Reading an antibody interface, one substitution at a time

A tryptophan sits on a strand of the target, a WGR domain-containing protein from Corallococcus, among nonpolar side chains bordered by arginines and lysines. The binder is an antibody Fv, numbered sequentially along each chain. Every structure and binding outcome here is computed, and none is measured.

Target: MSHFLANEALRSVVLYHPKPTEGWRYAVYTRKGGILDGRLLDSTPSTSFDEAQARMEQKLVELFGRPSTLRWEETSPGWWTGEALDGEA

Starting binder: VH: EVQLVESGGGLVQPGRSLRLSCAASGFTFSKFAMHWARQVPGKGLEWVSGINIYGDVTEYADSVKGRFAMSRDNAKNSLYLEMNSLRTEDTALYYCAKPAGPLLWGGGLGMDVWGQGTTVTVSS VL: DIQMTQSPSSLSASVGDRVTITCRASQSIDDNLSWYQQKPGKAPKLLINSADYLQSGVPPWFSGSGSGTDFTLTISSLQPEDFATYYCQQSLSFPLTFGQGTKVEIK

Predicted complex (target, then binder):
Amino acid sequence: MSHFLANEALRSVVLYHPKPTEGWRYAVYTRKGGILDGRLLDSTPSTSFDEAQARMEQKLVELFGRPSTLRWEETSPGWWTGEALDGEA
Amino acid sequence: EVQLVESGGGLVQPGRSLRLSCAASGFTFSKFAMHWARQVPGKGLEWVSGINIYGDVTEYADSVKGRFAMSRDNAKNSLYLEMNSLRTEDTALYYCAKPAGPLLWGGGLGMDVWGQGTTVTVSS
Amino acid sequence: DIQMTQSPSSLSASVGDRVTITCRASQSIDDNLSWYQQKPGKAPKLLINSADYLQSGVPPWFSGSGSGTDFTLTISSLQPEDFATYYCQQSLSFPLTFGQGTKVEIK
Repeated sequence: MSHFLANEALRSVVLYHPKPTEGWRYAVYTRKGGILDGRLLDSTPSTSFDEAQARMEQKLVELFGRPSTLRWEETSPGWWTGEALDGEA
Repeated sequence: EVQLVESGGGLVQPGRSLRLSCAASGFTFSKFAMHWARQVPGKGLEWVSGINIYGDVTEYADSVKGRFAMSRDNAKNSLYLEMNSLRTEDTALYYCAKPAGPLLWGGGLGMDVWGQGTTVTVSS
Repeated sequence: DIQMTQSPSSLSASVGDRVTITCRASQSIDDNLSWYQQKPGKAPKLLINSADYLQSGVPPWFSGSGSGTDFTLTISSLQPEDFATYYCQQSLSFPLTFGQGTKVEIK
């Protein structure tokens, strides 16, 4: 799959464990209201947030065809939201 | 402390409208999907509606679809339910509820905070 | 819609008894199942997420099990404070649906 979301703009991504015994899942929100969800198949229950975040950001490059800059926040235990930063640097 | 406080319930005649509000505090409201549920006194729980973190995706139980409209104002930490064309079977205690995580559906999304509820009575 | 059927509708038990409540989904919901406790005049309290994940502050004598269509809430040693109605809920697909409830009475 080469850049399935290339014509979309990232709004945010949710990265989470449903419970401590599972690997990570994600939900990607686009600015036009699209949602793409899935599992980080290469993650395990022991994968840290920092590693899951790095893998998720790699996945976002694959999906959008370009890097994304995100501000991450733990919105509840085991649930993280990355908000897209859209500004020009 | 995470809190949800409902208001706007009351006694109304069938066919009329009411607007419920839910004031949220103690968490980042704009980062969580939100739900309404209801309960007829002495009866079970019924899910009514849900709304995503942006307010642009809403879902409804079949019994209220087309009559109820859910919305949110993230700047005011407030959730709303506009109830139109009310029927006697809409009589219930209405709760707003927050899921354990930010998503509207899926695993690990049981509702971990509920308000005290606001009573709606639809009667002639 | 996914129907959630709880069994039994009510039961009476003594303090210290092992209590088992079942919930059956009309189609597979994997582990997208939560359990709630509700005491008279109070809002529901979330006990268990994801079929078996006990929530913070919930007593250790509660446990959940199951996946697919058949789920169980177990109270391994019933305490006086566990008098309540218990509900299951699926979160796999809209509309979200609750079971009809199981009322647990202490003898």

Initially, heavy-chain CDR-H3 covers that tryptophan, target Trp79, along with Val14, Tyr16 and Tyr29. The light chain meets the target loop carrying Lys19. Each round modifies the incumbent, the best design so far.

Round 1. Heavy-chain Gly107 in CDR-H3 grazes target Tyr16, Pro18, Arg25 and Trp79, while light-chain Tyr53 in CDR-L2 rests on Lys19 and Pro20. How does heavy-chain G107H + light-chain Y53H compare with the incumbent?

Result: It is predicted to fall far short, and no reliable pose emerges. Histidine might crowd the glycine's position or cover the target loop less well than tyrosine, but the effects cannot be separated.

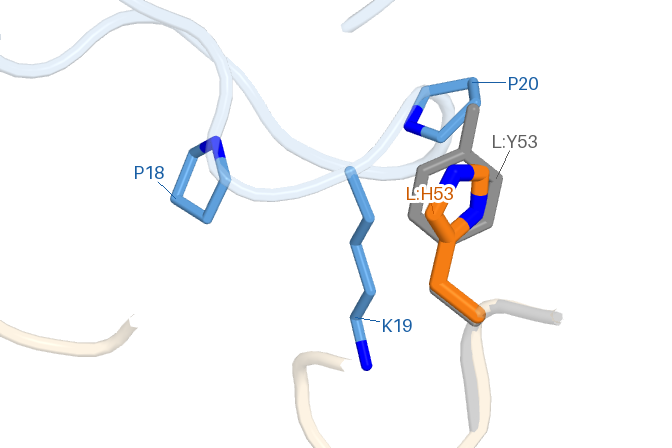
Light-chain Y53H overlaid on the earlier pose near target Pro18, Lys19 and Pro20, with the old side chain gray, the new orange and target residues blue. These views use one predicted model apiece and draw its polar contacts as dashes; some don't hold up in repeat predictions, and the text doesn't count them.

Round 2. Light-chain Ser50 in CDR-L2 touches target Lys19 and makes a backbone hydrogen bond with it. Would you expect S50Y to loosen the binder's hold?

Result: No, the predicted hold tightens greatly, and this becomes the incumbent. Tyrosine keeps the bond and lies against target Pro18, Lys19 and Arg25, plausibly filling space serine leaves empty. The pose also shifts: heavy-chain Leu104 and Trp105 gain backbone hydrogen bonds to target Tyr29, while heavy-chain Lys31 loses its salt bridge to Glu83.

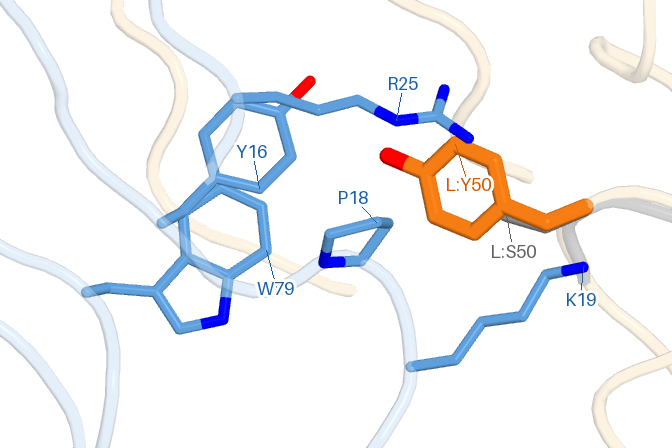
Light-chain S50Y near target Pro18, Lys19 and Arg25, with the old binder overlaid on the new pose.

Round 3. Heavy-chain Leu103 in CDR-H3 contacts target Val14, Tyr16 and Trp79. Light-chain Asp31 in CDR-L1 forms salt bridges with target Arg25 and Arg39, near the like-charged Glu22. Does heavy-chain L103P + light-chain D31Y raise, lower or preserve binding?

Result: It lowers predicted binding sharply, leaving no trustworthy pose. Losing either leucine's reach or aspartate's charge could be responsible.

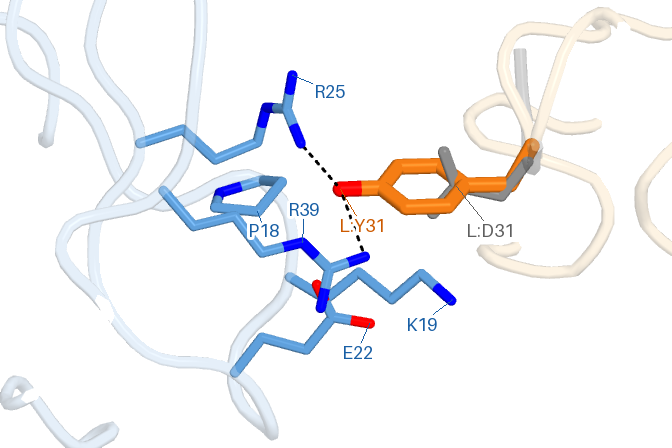
Light-chain D31Y near target Glu22, Arg25 and Arg39.

Round 4. Heavy-chain Pro102 in CDR-H3 sits against target Ser76 and Trp79, and light-chain Tyr53 against Lys19 and Pro20. After heavy-chain P102S + light-chain Y53L, how well does the binder bind?

Result: Less well, the prediction says. Serine hydrogen-bonds to target Thr75 but gives up proline's packing, and leucine only skims the Lys19 loop. Either loss of snug contact may explain the decline.

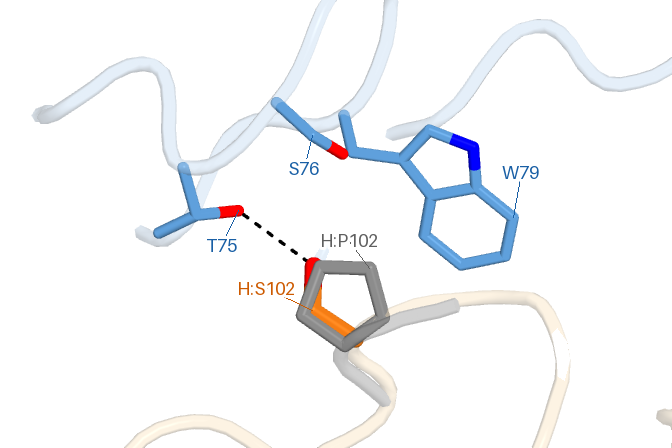
Heavy-chain P102S near target Thr75, Ser76 and Trp79.

Round 5. Heavy-chain Leu109 in CDR-H3 leans on target Trp79, while light-chain Asn32 in CDR-L1 has no lasting contact. Would heavy-chain L109I + light-chain N32Y be an upgrade?

Result: Yes, a predicted upgrade, and both substitutions enter the incumbent. Isoleucine stays on target Trp79, and tyrosine brushes Tyr16, Arg25 and Asp37. Heavy-chain Val57, Pro102 and Leu104 gain packing, though Leu103 leaves target Tyr16. The interface may settle better overall, but neither substitution can be credited alone.

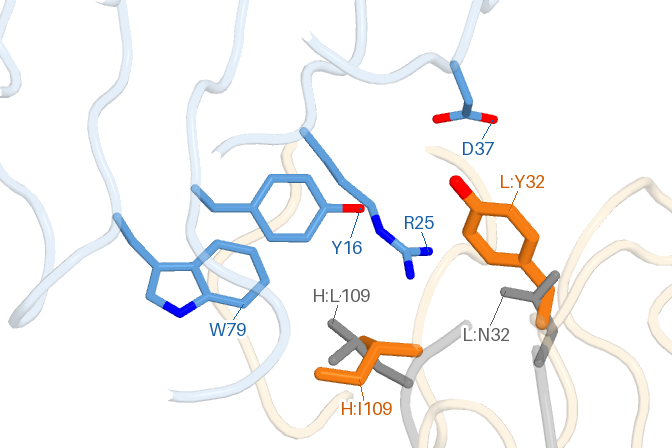
Heavy-chain L109I + light-chain N32Y near target Tyr16, Arg25, Asp37 and Trp79.

Round 6. Heavy-chain Leu104 in CDR-H3 covers target Val14, Tyr29 and Thr81, with a backbone hydrogen bond to Tyr29. How does L104G compare with the incumbent?

Result: Its predicted affinity falls short. Glycine hardly reaches target Tyr29, heavy-chain Leu103 moves from Trp79 toward Tyr29 and Thr81, and heavy-chain Trp105 loses its hydrogen bond to target Gly33. A flexible residue with no side chain probably lets the loop slip.

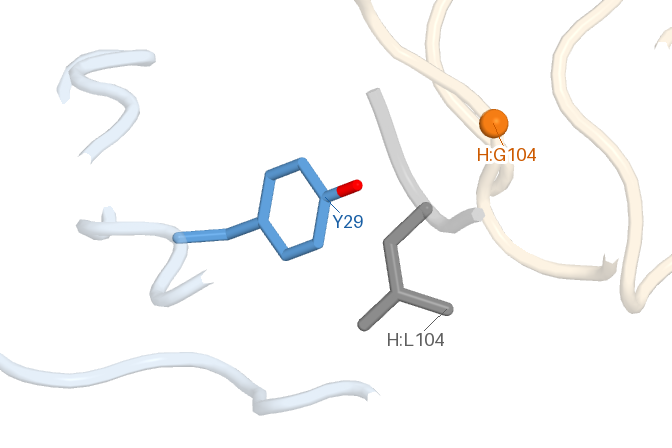
Heavy-chain L104G near target Tyr29, with the old binder overlaid on the new pose.

Round 7. Light-chain Tyr50 lies against target Pro18, Lys19 and Arg25. Would you expect Y50S to loosen the hold?

Result: Yes, the modelled hold loosens greatly. Serine makes hydrogen bonds involving target Pro18 and Lys19, yet heavy-chain Leu104 loses its packing on Val14 and Tyr29. Together with round 2, this suggests that the ring helps seat the whole binder.

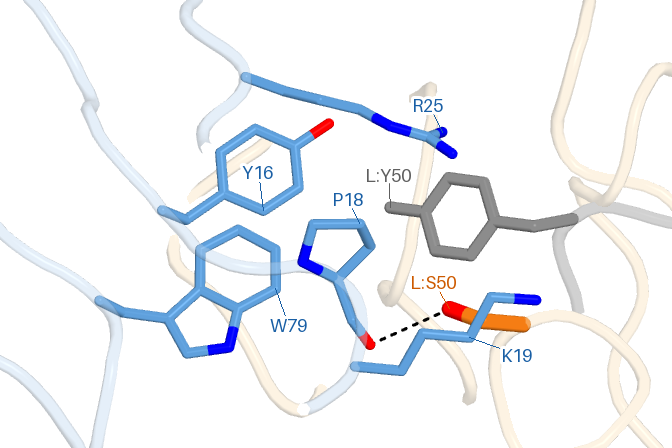
Light-chain Y50S near target Pro18, Lys19 and Arg25.

Round 8. Heavy-chain Pro102 now rests on target Thr75 and Trp79. Does P102W raise, lower or preserve binding?

Result: It lowers predicted binding. Tryptophan keeps those contacts and adds packing and a hydrogen bond at target Ser76, but heavy-chain Trp105 loses its bond to Gly33. Proline's restraint on the loop may be worth more than added surface.

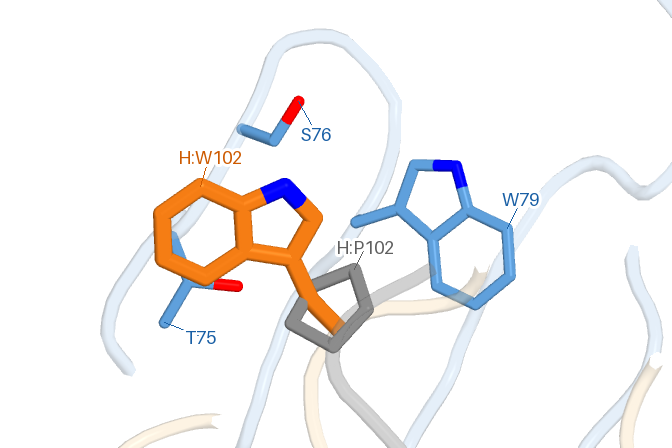
Heavy-chain P102W near target Thr75, Ser76 and Trp79.

Round 9. Heavy-chain Gly101 in CDR-H3 only grazes target Trp79. After G101L, how well does the binder bind?

Result: Less well than before, by prediction. Leucine reaches target Trp79, but heavy-chain Pro102 comes off it, and heavy-chain residues 104 and 105 lose hydrogen bonds to Tyr29 and Gly33 respectively. The new side chain seems to displace its neighbors.

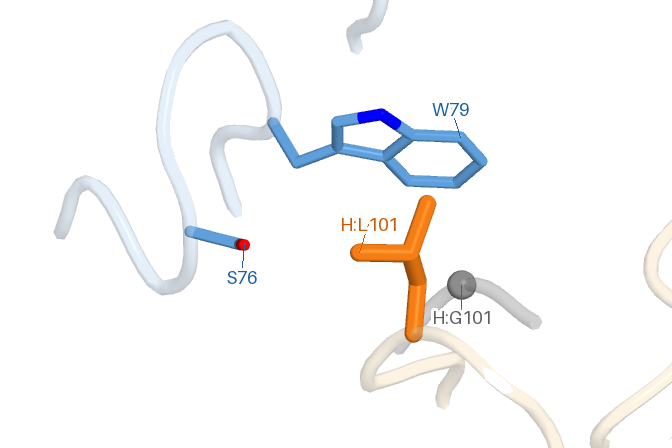
Heavy-chain G101L near target Ser76 and Trp79.

Round 10. Heavy-chain Asn52 in CDR-H2 lightly touches target Arg11. Would swapping in N52D be an upgrade?

Result: No, a large predicted downgrade. Aspartate forms no salt bridge or other steady contact. Heavy-chain Tyr54 switches its hydrogen bond from target Glu83 to Ser12, and CDR-H3 loses contacts with Thr81 and Gly33. An unpaired charge may unsettle the loop, though the contacts do not explain so large a drop.

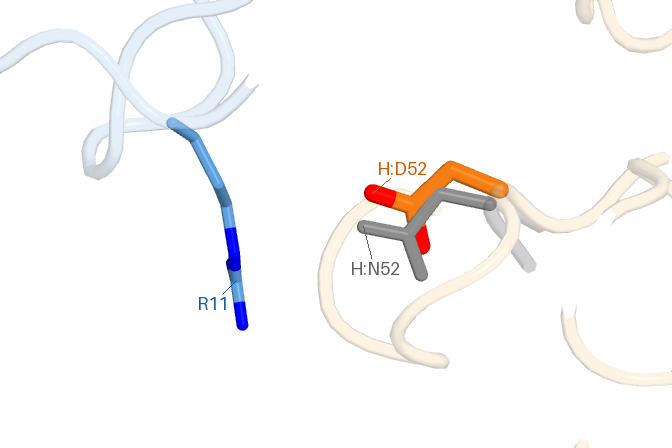
Heavy-chain N52D near target Arg11.

Round 11. Light-chain Asp31 pairs with target Arg25 and Arg39, and light-chain Asp52 in CDR-L2 with Lys19. How does light-chain D31E + D52M compare with the incumbent?

Result: It falls far short in the prediction, with no dependable pose. Glutamate keeps the charge but lengthens its reach, while methionine removes the partner for target Lys19. Either could be costly.

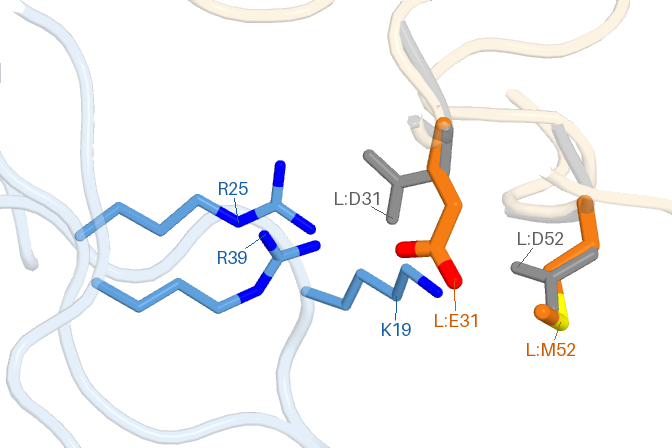
Light-chain D31E + D52M overlaid on the earlier pose near target Lys19, Arg25 and Arg39.

Round 12. Heavy-chain Leu104 still covers target Val14, Tyr29 and Thr81 and bonds to Tyr29 through the backbone. Would you expect L104P to loosen the hold?

Result: No, it is predicted to tighten, giving a new incumbent. Proline keeps the packing without the hydrogen bond, and heavy-chain Pro102 gains contact with target Ser76. Given glycine's showing here, restricting the backbone is a plausible benefit.

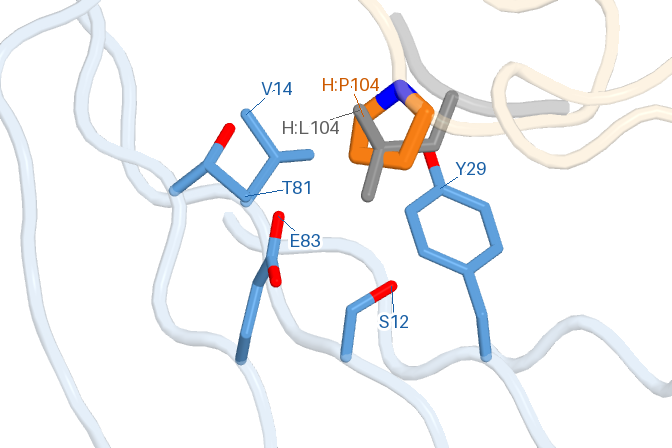
Heavy-chain L104P near target Val14, Tyr29 and Thr81.

Round 13. Heavy-chain Pro102 nestles against target Thr75, Ser76 and Trp79. Does P102I raise, lower or preserve binding?

Result: It lowers computed binding. Isoleucine trades target Ser76 for Val14, and heavy-chain Leu103 regains Tyr16, so a shortage of contacts is no explanation. As with the other replacements here, the loop may miss proline's shape.

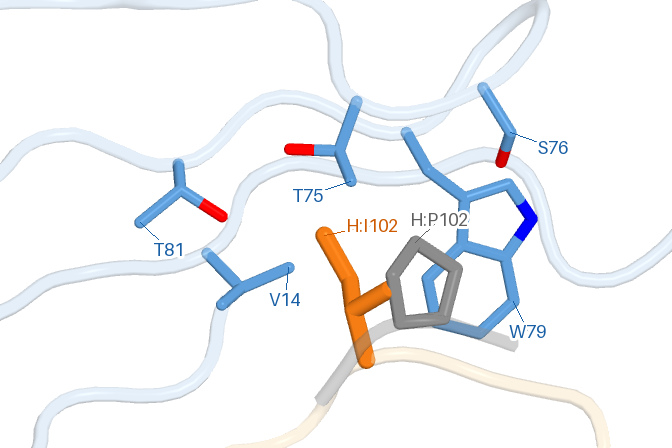
Heavy-chain P102I near target Val14, Thr75, Ser76 and Trp79.

Round 14. Light-chain Leu92 in CDR-L3 just brushes target Asp37. After L92N, how well does the binder bind?

Result: About as well, the prediction says, so the incumbent stays. Asparagine makes no steady contact, suggesting that this peripheral position contributes little.

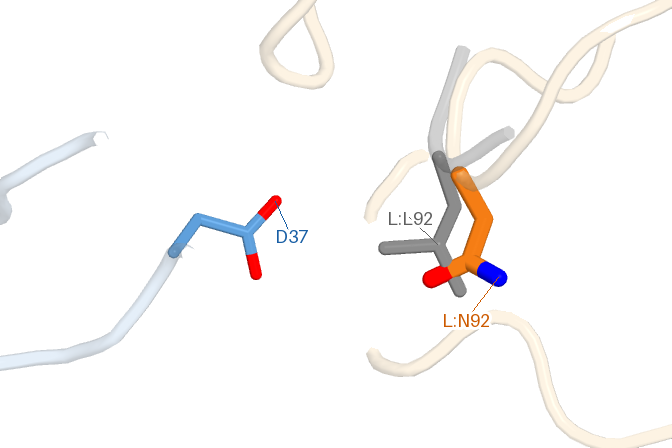
Light-chain L92N near target Asp37.

Round 15. Light-chain Asp31 bridges target Arg25 and Arg39 but also lies near the negative Glu22. Would D31A be an upgrade?

Result: No, a steep predicted downgrade. Alanine has no lasting contact, and light-chain Asp30 also loses its salt bridge to target Arg39. A new hydrogen bond from light-chain Tyr32 to Arg25 does not compensate. With this position changed alone, attraction to the arginines appears to outweigh repulsion from Glu22.

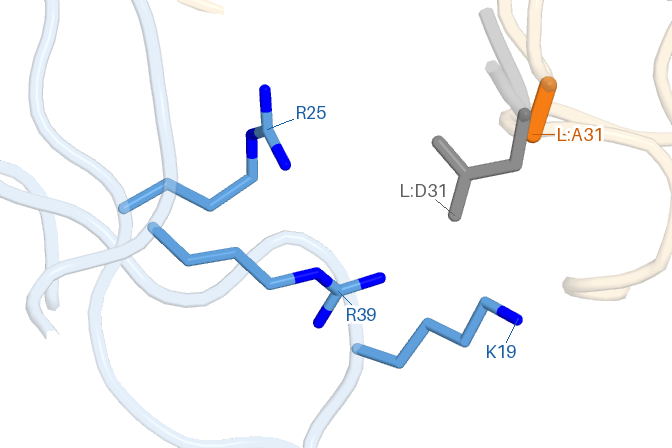
Light-chain D31A near target Lys19, Arg25 and Arg39.

Round 16. Light-chain Tyr32 skims target Tyr16, Arg25 and Asp37. How does Y32F compare with the incumbent?

Result: Predicted affinity matches closely, and tyrosine is retained. Phenylalanine settles against target Asp37, while heavy-chain Pro104 loses contact with Val14. The hydroxyl seems dispensable.

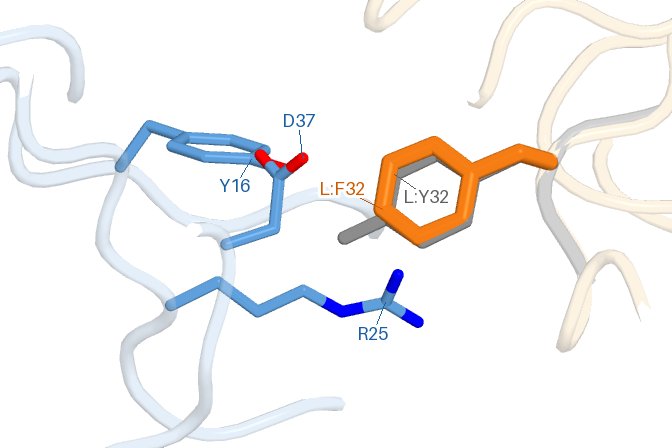
Light-chain Y32F near target Tyr16, Arg25 and Asp37.

Round 17. Heavy-chain Leu103 rests on target Trp79. Would you expect L103Y to loosen the hold?

Result: Yes, it is predicted to loosen. Tyrosine touches target Val14, Tyr16, Ala27 and Trp79 and hydrogen-bonds to Tyr16, but heavy-chain Pro104 comes off Tyr29. The larger ring may gain its contacts at the expense of the loop's fit.

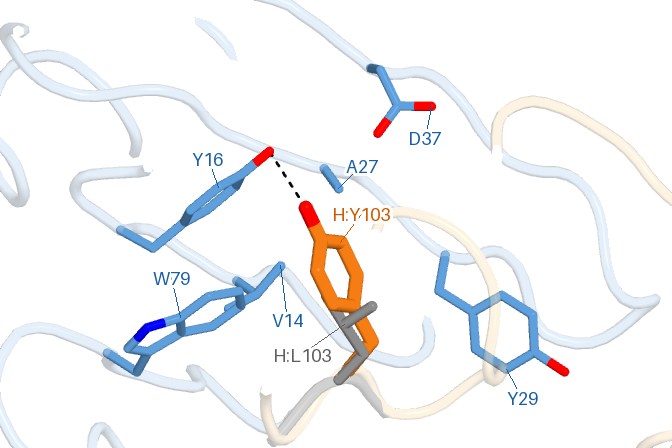
Heavy-chain L103Y near target Val14, Tyr16, Ala27 and Trp79.

Round 18. Heavy-chain Pro104 covers target Val14, Tyr29 and Thr81. Does P104S raise, lower or preserve binding?

Result: It roughly preserves predicted binding, and proline stays. Serine keeps contact with target Tyr29 and hydrogen-bonds to Ser12, perhaps offsetting the lost packing. Neither rigidity nor nonpolar bulk therefore seems essential here, since a compact side chain can apparently hold its place in different ways.

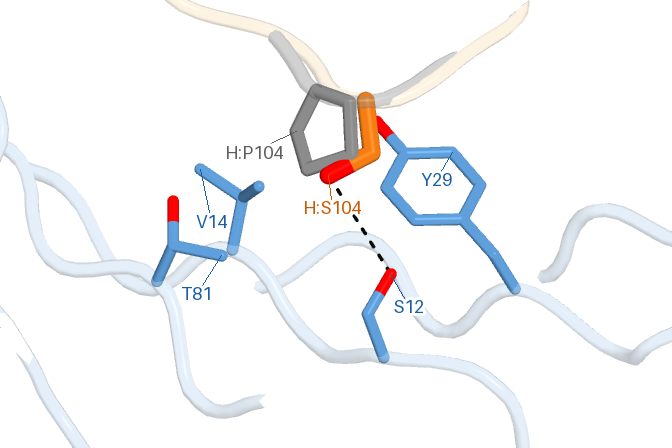
Heavy-chain P104S near target Ser12, Val14, Tyr29 and Thr81.

The best design is the incumbent from round 12, carrying heavy-chain L104P + L109I and light-chain N32Y + S50Y. Its interface is confidently modelled, and it is predicted to bind far better than the start.

Final binder: VH: EVQLVESGGGLVQPGRSLRLSCAASGFTFSKFAMHWARQVPGKGLEWVSGINIYGDVTEYADSVKGRFAMSRDNAKNSLYLEMNSLRTEDTALYYCAKPAGPLPWGGGIGMDVWGQGTTVTVSS VL: DIQMTQSPSSLSASVGDRVTITCRASQSIDDYLSWYQQKPGKAPKLLINYADYLQSGVPPWFSGSGSGTDFTLTISSLQPEDFATYYCQQSLSFPLTFGQGTKVEIK

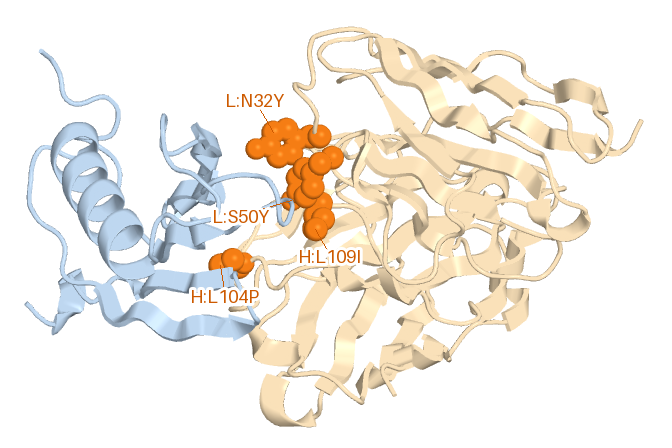
The final complex, with the target pale blue, the binder pale orange and side chains that differ from the start as orange spheres.

The predictions favor a binder that combines a closely fitted CDR-H3 with complementary charges nearby. Around target Trp79, they favor heavy-chain glycine at 101, proline at 102, leucine at 103 and an aliphatic residue at 109. Heavy-chain 104 does best with proline or serine against target Tyr29. Beside it, heavy-chain Trp105 covers target Tyr29, Gly33 and Ile35, and its hydrogen bond to Gly33 disappears in several weaker designs.

On the light chain, the clearest preferences are tyrosine at 50, against target Pro18, and aspartate at 31, facing Arg25 and Arg39. Light-chain Asp52 and Tyr53 complement the target's Lys19 loop, though they are tested only in paired substitutions. Light-chain 32 accepts tyrosine or phenylalanine, and 92 accepts leucine or asparagine.

The predictions argue against bulkier residues at heavy-chain 101 to 103, glycine at heavy-chain 104, aspartate at heavy-chain 52, and removal of the light-chain ring at 50 or charge at 31. An added contact is a poor trade when it unseats the residues around it.